# Engineering a nanobody against a UbiC transcription regulator-associated domain

The target was a UbiC transcription regulator-associated domain-containing protein from Enterococcus.

Target sequence: MITSDLKTNLNNSFKEMISHIILNSSVRLDEFHASVEDEILSIEFDIPLSIDTLRKIEFFEGDKLLSECSVFVPVNGDTLFKYRVEVK

Starting nanobody, numbered sequentially: EVQLVESGGGLVQAGESLRLSCAASGSDLSRAYWGWYRQPPGKQREGVAAIDGYDNPDYAESVKGRFAISKANAKNTVYLQMNSLRPEDTAVYYCKVAFNKQFYWGQGTQVTVSS

All structures and binding outcomes described here were predicted by computation, and none came from an assay.

## CDR3 and the surface around target E31

The first mutant, bearing F to H at position 99, was predicted to bind about as well as the starting design, which remained the baseline. Both rings only grazed target E31, so little changed at the interface.

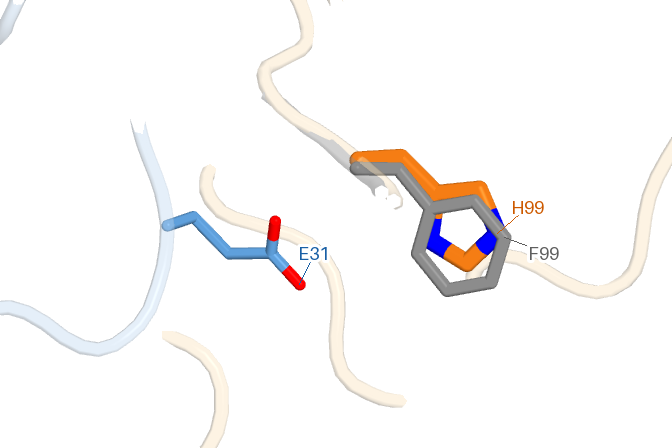
F to H at position 99 near target E31, with the old side chain gray, the new one orange and the target blue. Here and below, any dashes link polar atoms that lie close in one sampled model; the discussion ignores those that don't recur across predictions.

Modeling suggested that, upon replacement of A to S at position 98, the binder lost much of its affinity. A98 had rested against target E31, and the mutant could not be placed reliably. A hydroxyl may be costly to bury where a methyl group fitted.

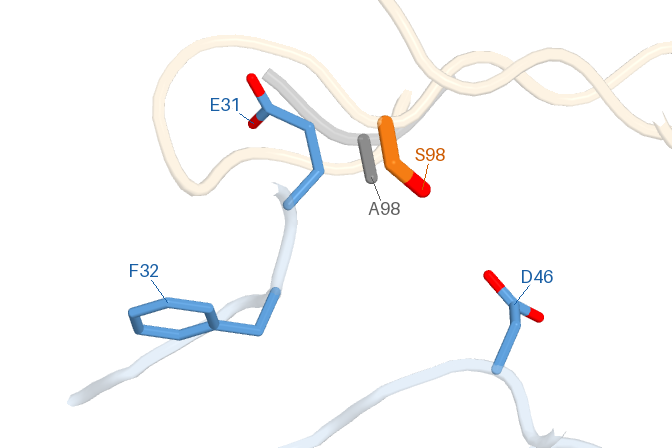
A to S at position 98, with target E31, F32 and D46.

Against a mutant with F to H at position 103, the baseline was predicted to be the better binder. F103 had lain against target F32, H33, E44 and L80, whereas the mutant's placement was uncertain. The smaller, more polar histidine probably suited this partly hydrophobic patch less well.

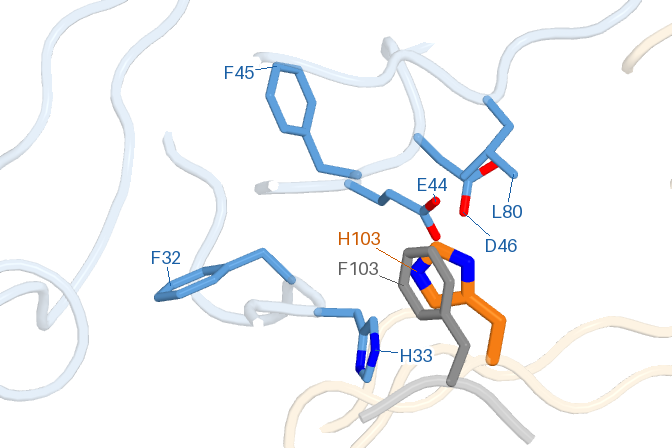
F to H at position 103, with target F32, H33, E44 and L80.

## The contacts of CDR2 and CDR3

With D to E at position 58 in place, the binder fell far below the baseline in the predictions. In CDR2, D58 had packed against target L49 and hydrogen-bonded to its backbone. The mutant kept the charge but had no dependable pose, suggesting that side-chain length mattered.

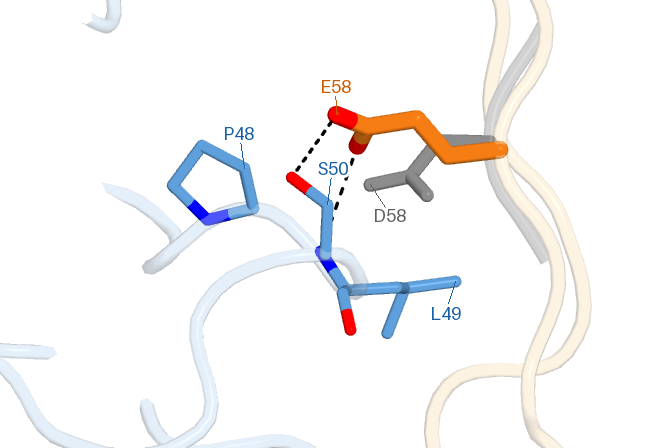
D to E at position 58, with target P48, L49 and S50.

Upon replacement of K to E at position 96 and F to M at position 99, the complex was predicted to form far less readily. No clear binding arrangement emerged. K96 had made a salt bridge with target D46, which glutamate would probably repel, although the two replacements were not tested separately.

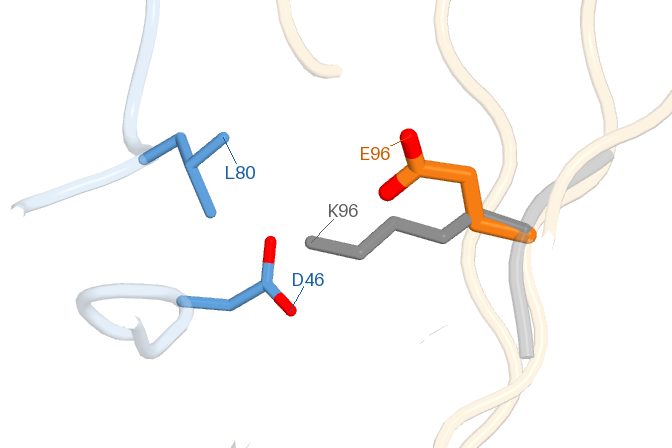
K to E at position 96, laid onto the baseline's pose, with target D46 and L80.

With Y to P at position 54 and A to G at position 98, predicted binding weakened sharply. Y54 had hydrogen-bonded to target D30 and A98 had touched target E31, but the mutant's contacts were unresolved. Proline restricts a backbone and glycine loosens it, so either might have disturbed its loop.

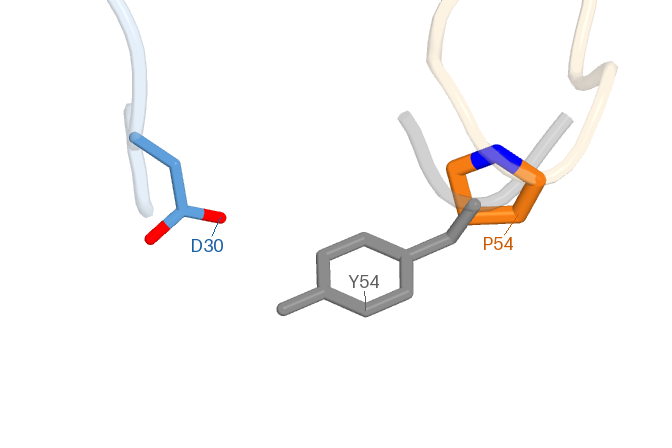
Y to P at position 54, with target D30.

The binder bearing Y to S at position 59 and K to S at position 101 was predicted to hold the target less well than the baseline. Its orientation was uncertain. Y59 had only brushed target L49, whereas K101 had packed against target F32 and hydrogen-bonded to the backbone at K15, I18 and A34. Losing lysine's reach was a plausible cause, though not an isolated one.

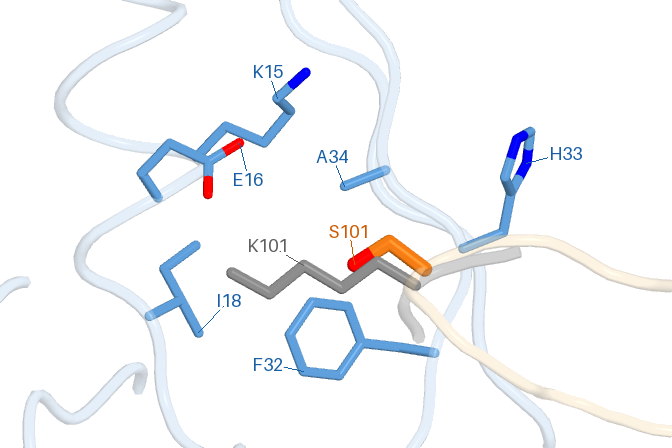
K to S at position 101, laid onto the baseline's pose, with target K15, I18, F32 and A34.

Modeling indicated a large loss of affinity when D to E at position 58 was combined with A to S at position 98. No reliable pose showed what became of the contacts with target L49 and E31. Each replacement had been damaging alone, and neither rescued the other.

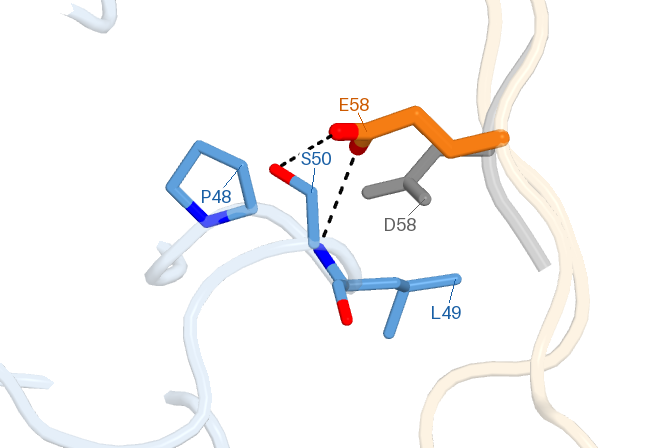
D to E at position 58 in the double mutant, with target P48, L49 and S50.

The replacement D to I at position 58 left the baseline as by far the better predicted binder. The mutant could not be positioned with confidence. Isoleucine offered hydrophobic bulk, but its side chain could not reproduce the hydrogen bond to the backbone of target L49, which probably mattered more.

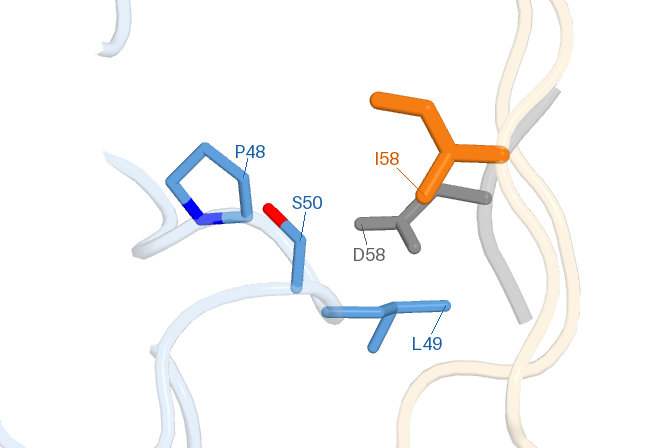
D to I at position 58, with target P48, L49 and S50.

With F to N at position 99, the modeled binder greatly underperformed the baseline. The contacts did not explain this, since F99 had scarcely reached target E31 and the mutant's pose was unsettled. Given that histidine was tolerated, a ring here may help to shape CDR3.

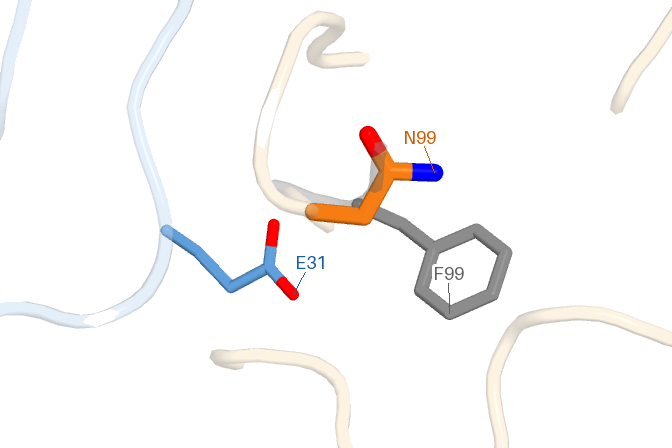
F to N at position 99, laid onto the baseline's pose, with target E31.

After replacement of Y to N at position 54 and D to E at position 58, the complex was expected to form much less readily. The original residues had hydrogen-bonded to target D30 and L49, respectively, and the new contacts could not be assigned. E58 alone had caused a large loss, so the effect of N54 stayed unknown.

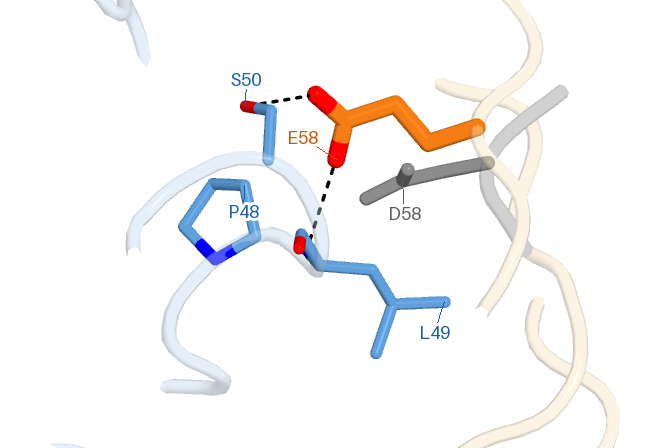
D to E at position 58 in this mutant, with target P48, L49 and S50.

## CDR1 and the loops beside it

With Y to W at position 33, predicted binding improved, and this mutant became the baseline. Like tyrosine, the CDR1 tryptophan lay against target E31 and D46. Elsewhere, binder R45 gained a salt bridge with target D78, and binder K96 gained packing against target D46. The larger ring may have subtly changed how the nanobody sat.

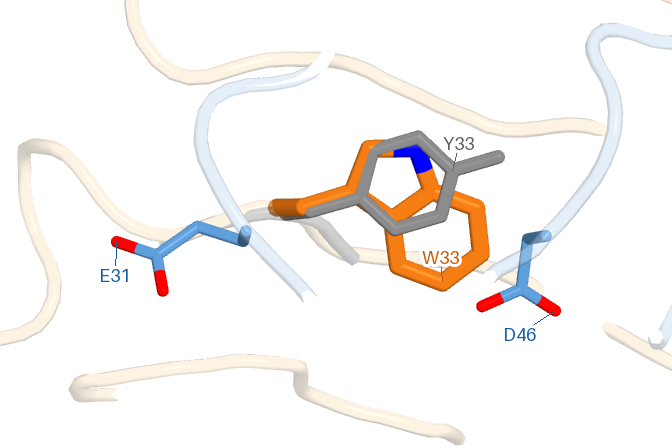
Y to W at position 33, with target E31 and D46.

The binder bearing D to L at position 58 was predicted to bind far worse than the W33 baseline. It found no convincing placement. Like isoleucine, leucine lacked a side-chain acceptor for the backbone of target L49, again suggesting a need for a short, polar residue.

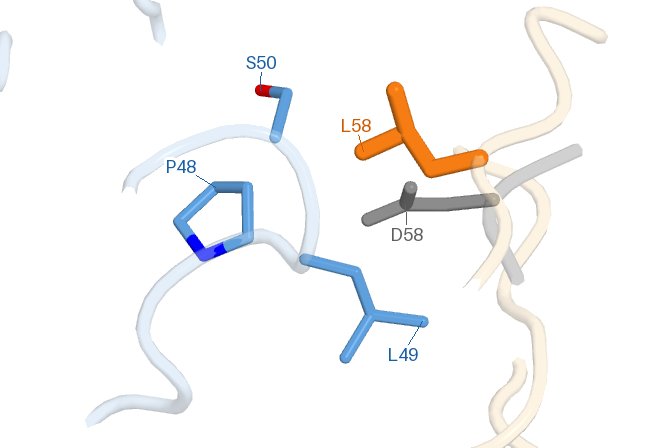
D to L at position 58, with target P48, L49 and S50.

Modeling suggested that F to D at position 103 cost the binder much of its affinity. The resulting complex was poorly defined. Aspartate removed the ring that had met target F32, H33 and L80, and probably brought a negative charge close to target E44.

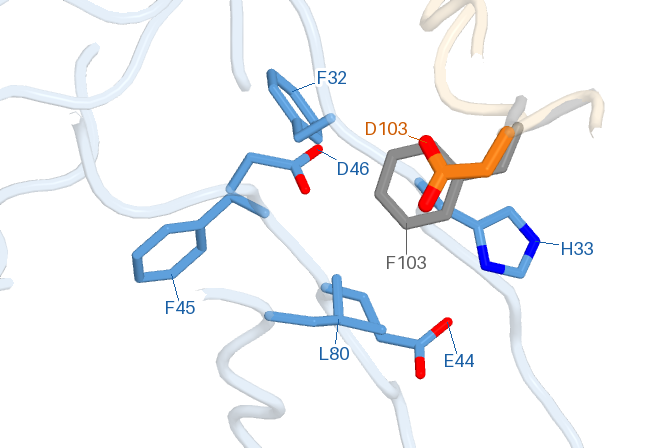
F to D at position 103, laid onto the baseline's pose, with target F32, H33, E44 and L80.

With W to R at position 33 and Y to L at position 54, the baseline was roughly matched in predicted binding, and was retained. R33 lay against target L29 instead of E31 and D46, while L54 lost the hydrogen bond to target D30 and found no lasting partner. Either both positions were tolerant or their effects offset each other.

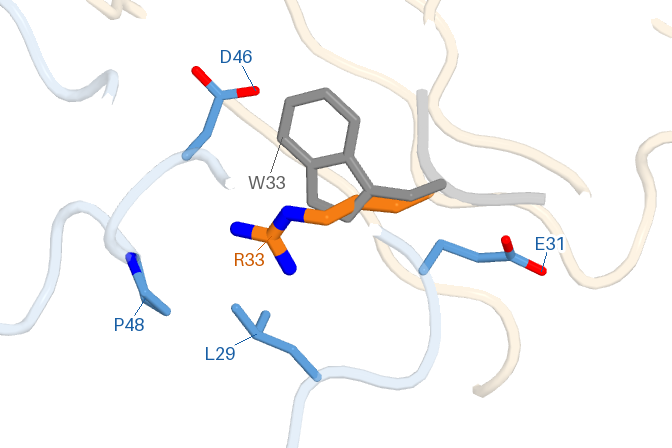
W to R at position 33, with target L29, E31, D46 and P48.

## Side chains facing target L49, I18 and D30

With Y to M at position 59 in place, the binder approximately equaled the baseline in the predictions, and the replacement was not kept. Both side chains only skimmed target L49, consistent with a peripheral position.

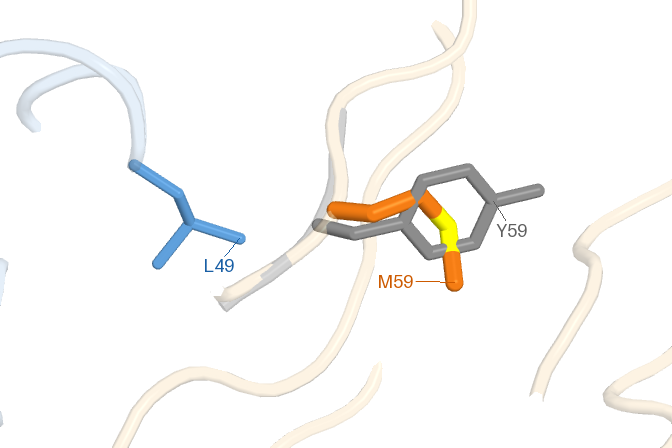
Y to M at position 59, with target L49.

Upon replacement of K to R at position 101, the complex was predicted to form more readily, giving a new baseline. In the W33 design, K101 had hydrogen-bonded to the target backbone at K15, E16, I18 and A34. R101 bonded to that backbone at I18 and S19, kept the packing against target F32, and used its own backbone to bond with target E31 and H33. Arginine's broad guanidinium group may have favored this rearranged network.

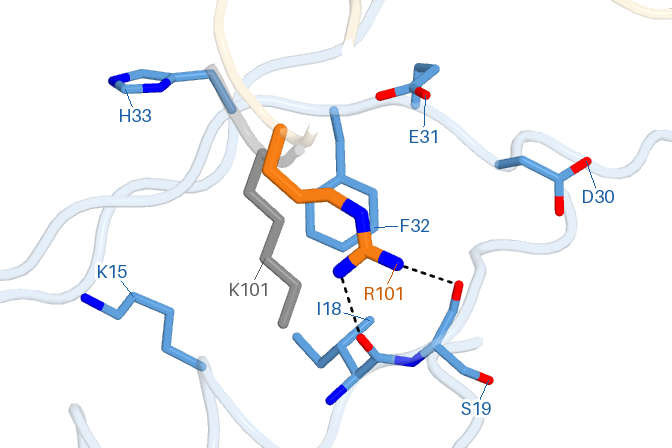
K to R at position 101, with target I18, S19, E31, F32 and H33.

With Y to K at position 54 and Y to A at position 59, predicted binding improved, and both replacements were kept. Y54 had by then only grazed target D30, and K54 made no persistent contact. A59, like Y59, hardly met target L49. Elsewhere, binder Y37 gained packing against target L80 and a hydrogen bond to its backbone. The benefit may therefore have been indirect, and neither replacement could be credited alone.

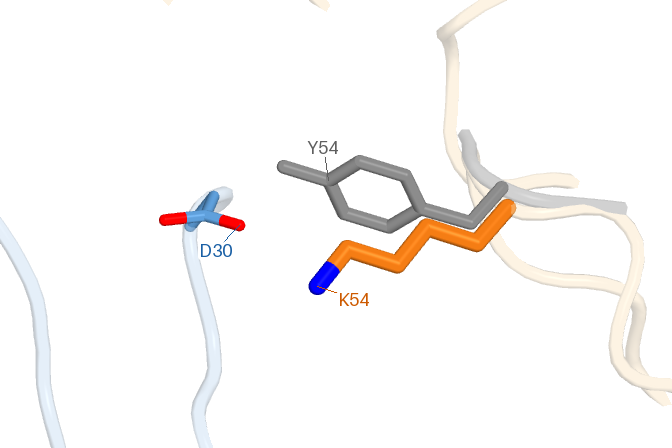
Y to K at position 54, with target D30.

## The interface as a whole

The best design carried W33, K54, A59 and R101, and was predicted to bind far better than the starting nanobody, with a confidently modeled interface.

Final sequence: EVQLVESGGGLVQAGESLRLSCAASGSDLSRAWWGWYRQPPGKQREGVAAIDGKDNPDAAESVKGRFAISKANAKNTVYLQMNSLRPEDTAVYYCKVAFNRQFYWGQGTQVTVSS

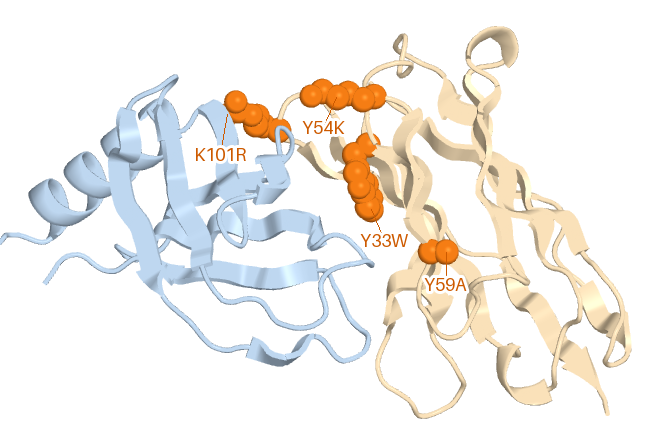
The final complex, with the target pale blue, the binder pale orange and the side chains that differ from the start as orange spheres.

The predictions favored a binder built around aspartate at position 58, facing the backbone of target L49 and S50, alanine at 98 against target E31, and phenylalanine at 103 on the patch around target F32 and L80. Long, positive side chains suited positions 101 and 96. Arginine was preferred at 101, while lysine at 96 paired with target D46, although it was replaced only in a double mutant.

Tryptophan was favored over tyrosine at position 33, and positions 54 and 59 accepted varied side chains. In the binder's framework, Y37 met target D46, T79 and L80, and Q44 through G47 met target G77 and D78, but no alternatives were tried there.

The predictions argued against a longer or hydrophobic residue at 58, serine at 98, a polar or acidic residue at 103, and loss of the ring at 99. Less directly, they also discouraged reversing the charge at 96 or shortening the side chain at 101.